Q: The target is ribosome maturation factor RimM from Desulfobacterales: MNSTNAPDDLIHIGKIIGVHGVNGAVRMYPYAESKECFAPGNTLVIVDAHGASIPYEIIRSQAYKTIMRMTLARVTTRELAEALVGSDVFIAKSALPPLEPDTYYWSDLIGIRVYTAAGEHLGEIAQIIPTGANDVYVVKTPAGYPVGEILIPAIASVVLDTDVEQRRMTVELPEGLL

The starting minibinder is: QLPKKYSNYFYKSKEDFKEFHEDFTEELVKKFKELNDDELDEEEMDEKIEEVIEEVKKEFGINGKLNFPYKPVKVQ

Folding the sequences together gives this model.
């Protein structure tokens, strides 16, 4: 019986953008910075234009700048690899490394609604700027607010709570941020 | 007002961000298929791929680094 007991949460983790070499390796543009989810032995689910989901075990992987080069089980010729170009790539959510406390995916923070501890709506995160010490959240304020945006340092004394499921972040504004 | 150098300042929601990356990678596939790999060795192809990525970033109005959707960021 062919089971469709795929992991409950598949996540869209990349796209096959080309082939590599003559022995069936592929080039994939990843949506994750961590390379651990692409380790040999992990399984990708590749979905073609018709929605057919086909699992492929990763045999070898290597990062080169922004691209993953991968050898996949059963993909042993350039022609087989070429047939995968353009396909969307998924993995089980559990293949991502666990996040440490107070760590979030960038895409989960973009658009999150930001409030003060008193309940005042400050807007939504539009950008996250890395610095040498801490990231800075750029919050785009609602119409009528005195300023167009607020810069919030991503530090524990300021960011009191982050609820990704409810799309809500609570902050304590440091003196002088307005 | 922040400069437009920030690669993700035009995103408005998680859904817009996902749609952006889908459109971005479709354009990458299109451009990569147009490369003639018979004329390039693998290292030349890798270099050309990175040039194509930068070209597509410019077409999408992205200045600077493009963050991956699943990039972990930490509250210090």

A: Every structure and binding outcome discussed here is computed, not measured.

Q: If we mutate binder Phe17 to Val and Thr25 to Trp, should we expect improvement? Both sit in helix 1, where Phe17 has no steady target contact and Thr25 rests against target Lys15 and Tyr31, hydrogen bonding to the latter.

A: No, expect a large decline. No reliable binding pose emerges, so contacts cannot explain it.

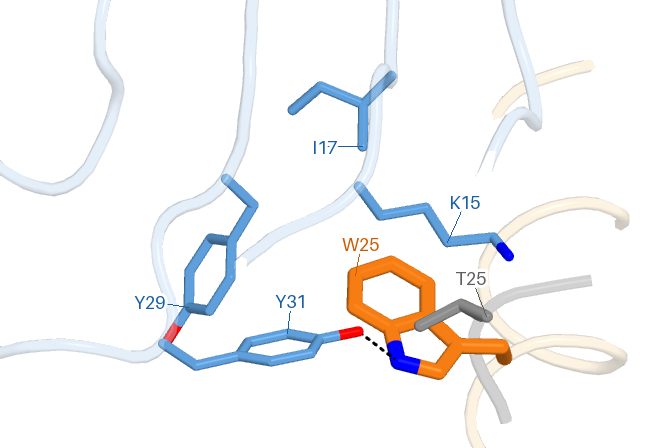
Thr25 to Trp near target Lys15, Ile17, Tyr29 and Tyr31, with the old side chain gray, the new orange and target residues blue. The close-ups each come from a single predicted structure, whose polar contacts are dashed; only those that persist from model to model count as bonds in the text.

Q: Would Phe68 to Gly and Pro72 to Lys make the complex more or less stable? Loop residue Phe68 meets target Tyr31 and Ala32, and strand residue Pro72 meets target Leu99.

A: About equally stable, as modelled. Gly68 only grazes target Trp106, while Lys72 contacts target Leu99, Thr103 and Tyr105, perhaps offsetting the lost ring.

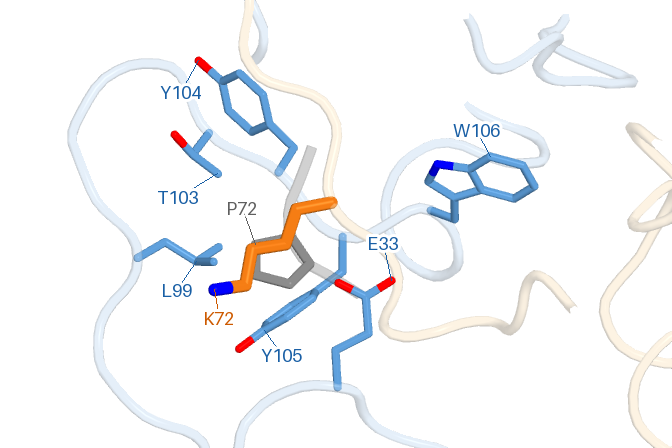
Pro72 to Lys near target Leu99, Thr103 and Tyr105.

Q: Would Thr25 to Trp with Phe68 to Gln bind better or worse than the parent sequence, still the starting design? Both original residues touch target Tyr31.

A: Worse, by prediction. Trp25 spreads over target Lys15, Ile17, Tyr29 and Tyr31, and Gln68 hydrogen bonds to target Glu33. Binder Phe24 and Leu28 lose target Tyr29, suggesting that the bulky indole displaces its neighbors.

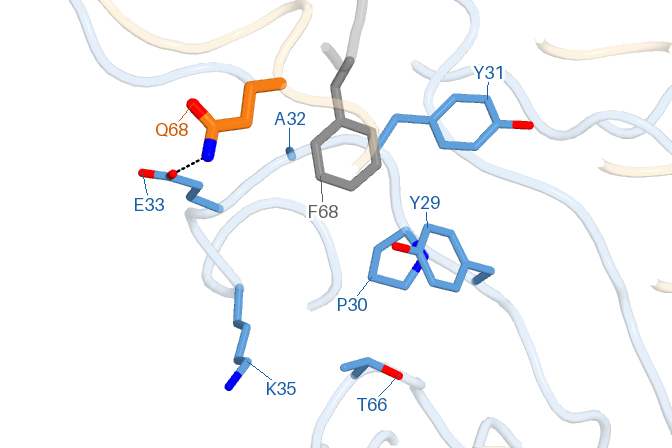
Phe68 to Gln near target Tyr31, Ala32 and Glu33.

Q: Should Phe17 to Asp, Glu26 to Leu and Val73 to Leu help? Phe17 lacks a steady partner, Glu26 brushes target Lys15, and strand residue Val73 pairs with the backbone of target Tyr104 and touches Trp106.

A: No, expect a steep decline. Leu73 adds target Ile128, but Asp17 and Leu26 make no lasting contact and the pose shifts. Both steps replacing Phe17 fare badly, so that position may need a large hydrophobic residue, though neither isolates it.

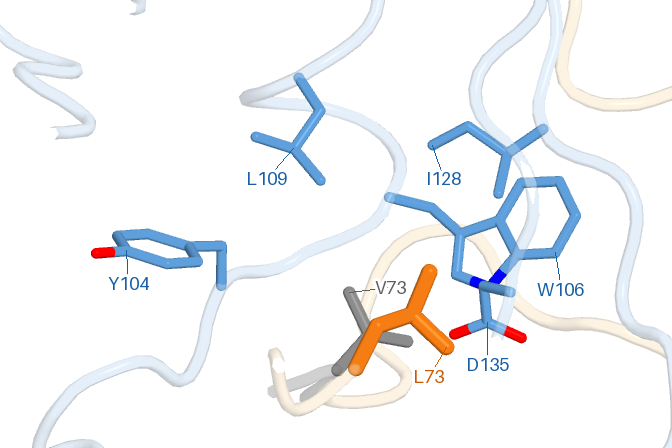
Val73 to Leu near target Tyr104, Trp106 and Ile128.

Q: How stable is the complex with Lys12 to Arg, Ile49 to Tyr and Val73 to Ser? Loop residue Lys12 has no steady contact, Ile49 in helix 2 leans on target Arg27, and Val73 on target Trp106.

A: Predicted stability is about equal. Arg12 skims the target, Tyr49 covers target Ile17, Gly18, Arg27 and Ile67, and Ser73 hydrogen bonds to target Asp135 and Tyr137, possibly compensating for lost packing.

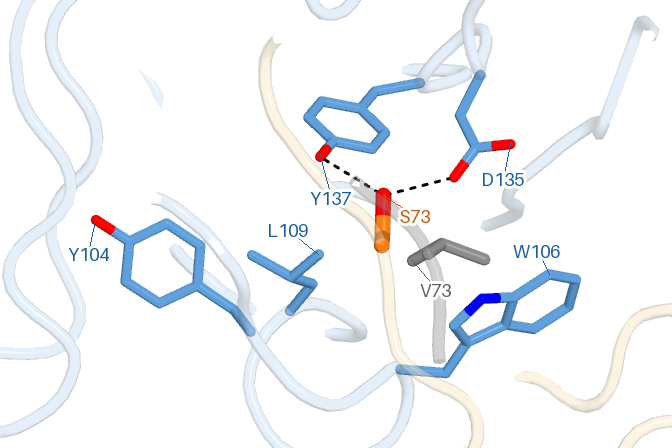
Val73 to Ser near target Tyr104, Asp135 and Tyr137.

Q: Would Gln1 to Lys, Asn8 to Met and Val73 to Lys bind better or worse? The first two, both loop residues, lightly touch target Glu149 and Gln127 respectively, while Val73 pairs with target Tyr104.

A: Neither; computed binding is similar. Lys1 and Met8 find no steady partner, while Lys73 contacts target Trp106 and Leu109 and forms a salt bridge with Asp135. Its backbone pairing persists, which may explain this position's tolerance.

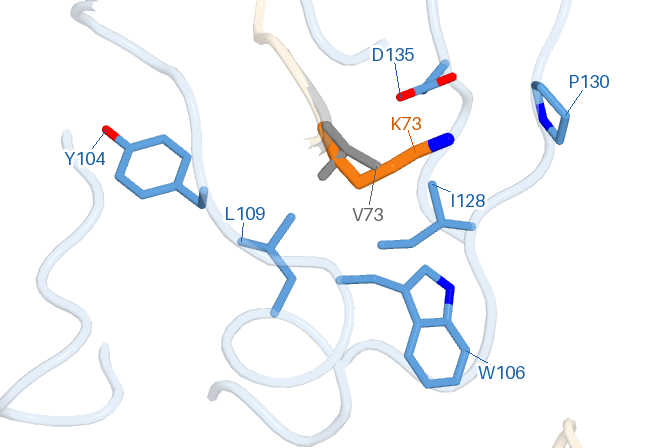
Val73 to Lys near target Trp106, Leu109 and Asp135.

Q: If we introduce Pro72 to Tyr and Gln76 to Tyr, should the binder improve? Pro72 touches target Leu99, and terminal Gln76 touches target Asn134 and pairs with the Ala154 backbone.

A: No, expect a decline. Tyr72 adds target Thr103, Tyr105 and Trp106, but Tyr76 loses target Asn134 and binder Val75 loses target Val159. The tail may accommodate two large rings poorly.

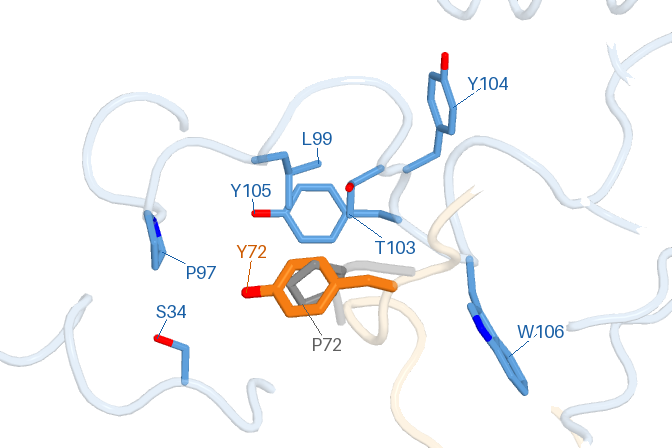
Pro72 to Tyr near target Leu99, Thr103 and Tyr105.

Q: Does Leu66 to Phe, at a loop position grazing target Tyr29, make the complex more or less stable?

A: About equally stable in the prediction. Phe66 also just grazes that tyrosine, so the ring probably buries little extra surface.

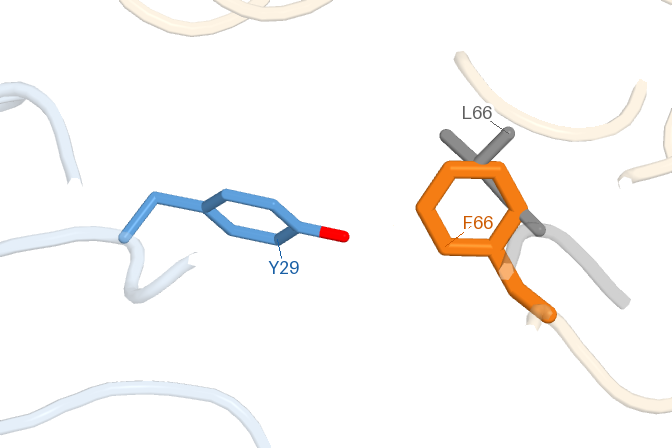
Leu66 to Phe near target Tyr29.

Q: Would Phe10 to Ser with Ile49 to Val bind better or worse? Loop residue Phe10 has no lasting contact, and Ile49 lies against target Arg27.

A: Predicted binding is better, and this becomes the parent sequence. Ser10 brushes target Ala126, Val49 settles against target Ile67, and binder Glu42 gains a salt bridge with target Arg69. Helix 2 may seat better, but neither mutation can be credited alone.

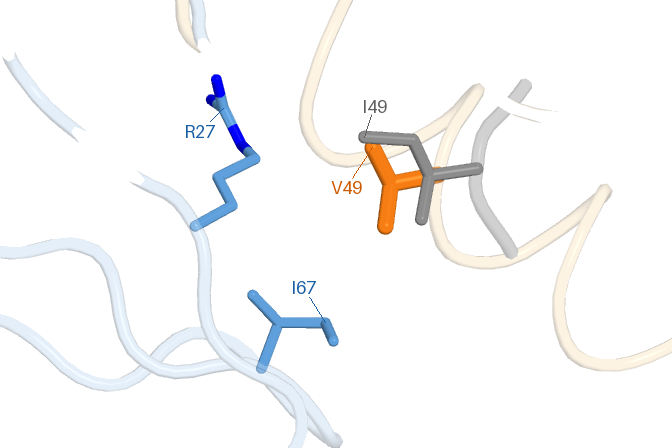
Ile49 to Val near target Arg27 and Ile67.

Q: Should we expect a gain from Glu47 to Ile? This helix 2 glutamate hydrogen bonds to target Tyr64.

A: No, expect no meaningful change. Ile47 hardly reaches the tyrosine, suggesting that the hydrogen bond contributes little.

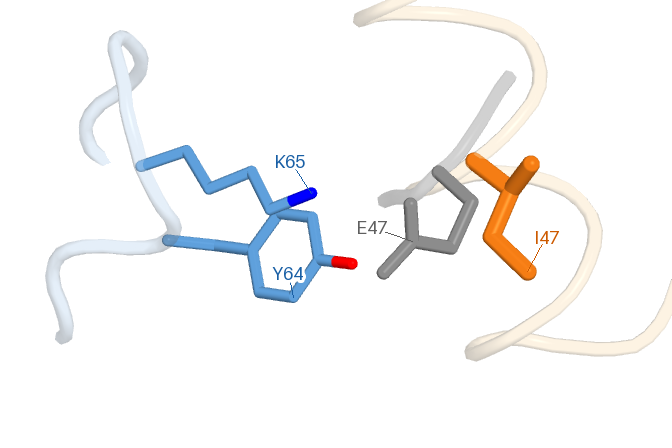
Glu47 to Ile near target Tyr64 and Lys65.

Q: Would Asp46 to Val and Val49 to Tyr stabilize or destabilize the complex? Asp46 in helix 2 forms salt bridges with target Arg27 and Arg69 and touches Tyr64, while Val49 meets target Ile67.

A: The modelled complex is less stable. Val46 contacts target Tyr64 and Lys65, and Tyr49 target Arg27. Since an earlier step tolerates Tyr49, the lost salt bridges are the likelier cause.

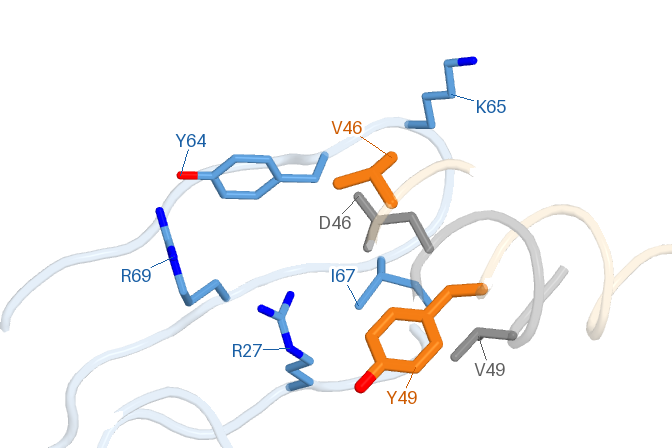
Asp46 to Val and Val49 to Tyr near target Arg27, Tyr64, Ile67 and Arg69.

Q: Would Val49 to Leu alone, at that contact with target Ile67, bind better or worse than the parent sequence?

A: About the same, by prediction. Leu49 keeps target Ile67 and adds Ile17, which binder Leu28 loses, so the changes may cancel.

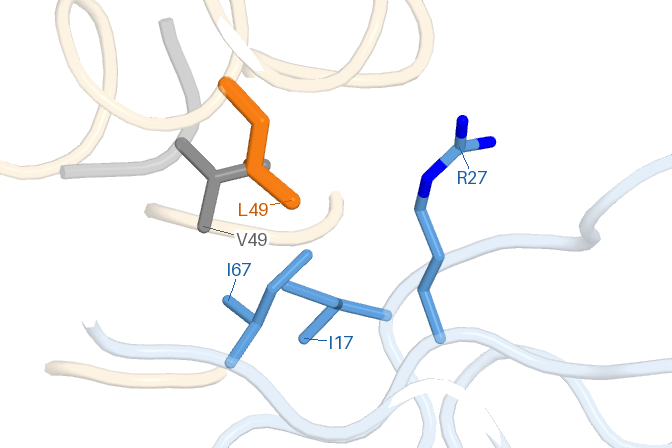
Val49 to Leu near target Ile17, Arg27 and Ile67.

Q: Should Tyr9 to Val and Asp46 to Ile improve the binder? Loop residue Tyr9 skims target Trp106, and Asp46 bridges target Arg27 and Arg69.

A: No, expect it to do worse. Val9 brushes target Gln127, and Ile46 retains only target Tyr64. Again, a hydrophobic residue seems unable to replace the charge between those arginines.

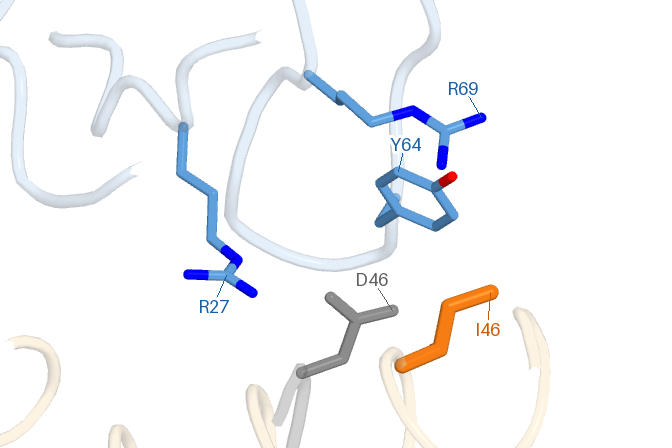
Asp46 to Ile near target Arg27, Tyr64 and Arg69.

Q: Is the complex more or less stable with Met45 to Gly, Asn67 to Leu and Gln76 to Ile? Met45 in helix 2 contacts target His20 and Arg27, loop residue Asn67 target Trp106, and Gln76 target Asn134 and Ala154.

A: Computed stability is much the same. Gly45 nearly loses contact, Leu67 stays on the tryptophan, and Ile76 keeps both partners and adds a backbone hydrogen bond with target Ala156, perhaps balancing the loss.

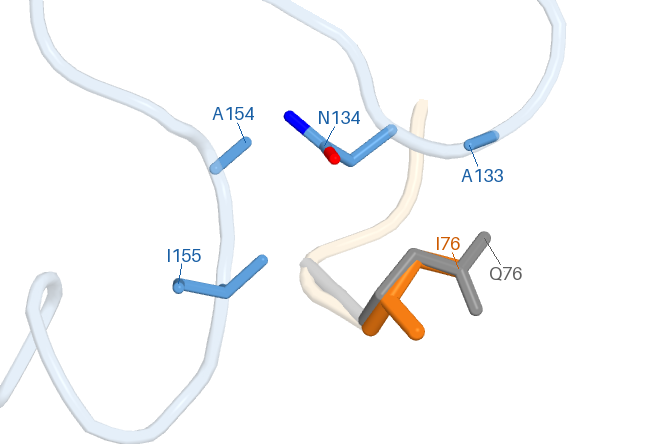
Gln76 to Ile near target Asn134 and Ala154.

Q: Would Phe17 to Met bind better or worse? The phenylalanine still has no steady target contact.

A: Better, the prediction says, so Met17 joins the parent sequence. It nestles against target Trp106 and Ser107, and binder Tyr11 gains backbone pairing with target Ala126. Its long, flexible hydrophobic chain probably reaches a surface that rigid Phe and short Val or Asp cannot.

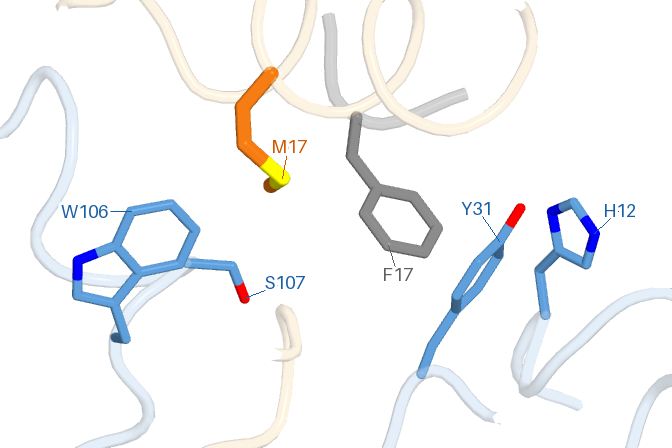
Phe17 to Met near target Trp106 and Ser107.

Q: If we introduce Thr25 to Asp, should we expect improvement? Thr25 now sits among target Lys15, Tyr29 and Tyr31, hydrogen bonding to Tyr31.

A: No, expect a large decline. Asp25 keeps the hydrogen bond but loses target Tyr29. Burying a carboxylate against aromatic rings is probably costly, even with a lysine nearby.

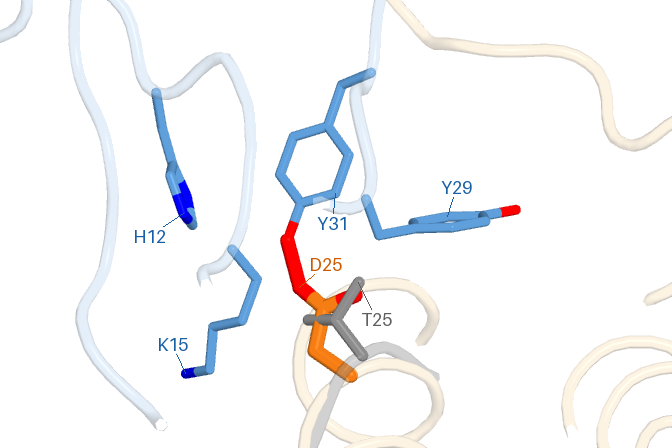
Thr25 to Asp near target Lys15, Tyr29 and Tyr31.

Q: Would Glu22 to Gln, Phe32 to Trp and Lys71 to Glu make the complex more or less stable? In helix 1, Glu22 grazes target His12 and Tyr31, and Phe32 rests on target Ile17. Loop residue Lys71 touches target Glu33 and pairs with the Trp106 backbone.

A: More stable, as predicted, and all three carry forward. Trp32 spans target Ile17, Gly18, Val19 and Arg27. Gln22 makes only glancing contacts, and Glu71 keeps its partners despite sharing a charge with target Glu33. The broader ring plausibly drives the gain, though no variant isolates it.

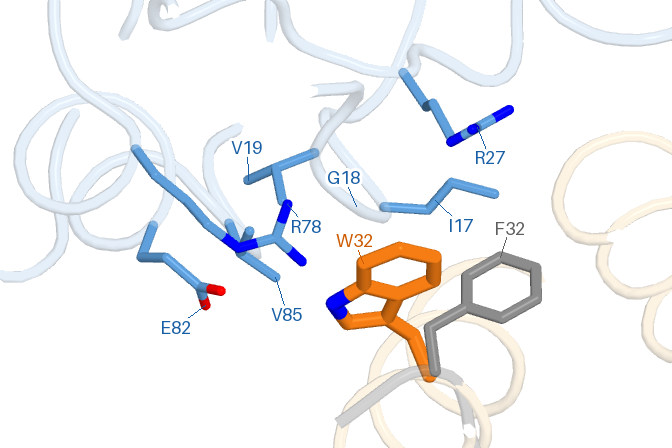
Phe32 to Trp near target Ile17, Gly18, Val19 and Arg27.

Q: Which design ranks best overall?

A: The one carrying Ser10, Met17, Gln22, Trp32, Val49 and Glu71, predicted to be far better than the start: QLPKKYSNYSYKSKEDMKEFHQDFTEELVKKWKELNDDELDEEEMDEKVEEVIEEVKKEFGINGKLNFPYEPVKVQ

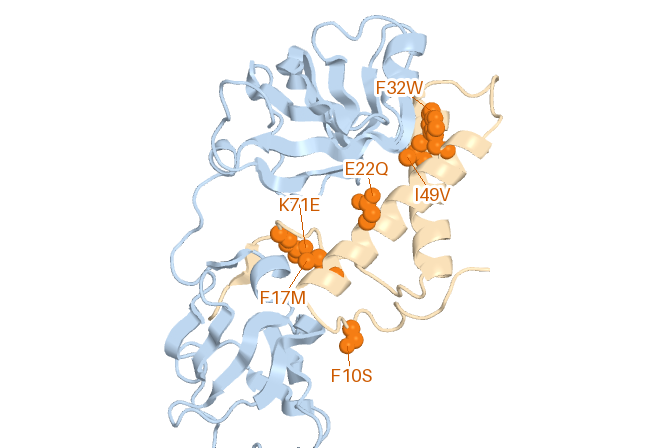
The final complex, with the target pale blue, the binder pale orange and side chains that differ from the start as orange spheres.

Q: What does this target want from a binder?

A: In helix 1, the predictions favor flexible, hydrophobic Met17 against target Trp106, compact, neutral Thr25 against target Tyr29 and Tyr31, and probably a broad aromatic at position 32. In helix 2, they favor acidic Asp46 facing target Arg27 and Arg69, with Val or Leu at position 49 against target Ile67. The binder's tail pairs through its backbone with target Asp102, Tyr104, Trp106 and Ala154, and accepts varied side chains. The predictions argue against Asp at position 25 and, less certainly because the mutations come in combinations, against Trp there, Val or Asp at 17, hydrophobic residues at 46, and tyrosines at both 72 and 76.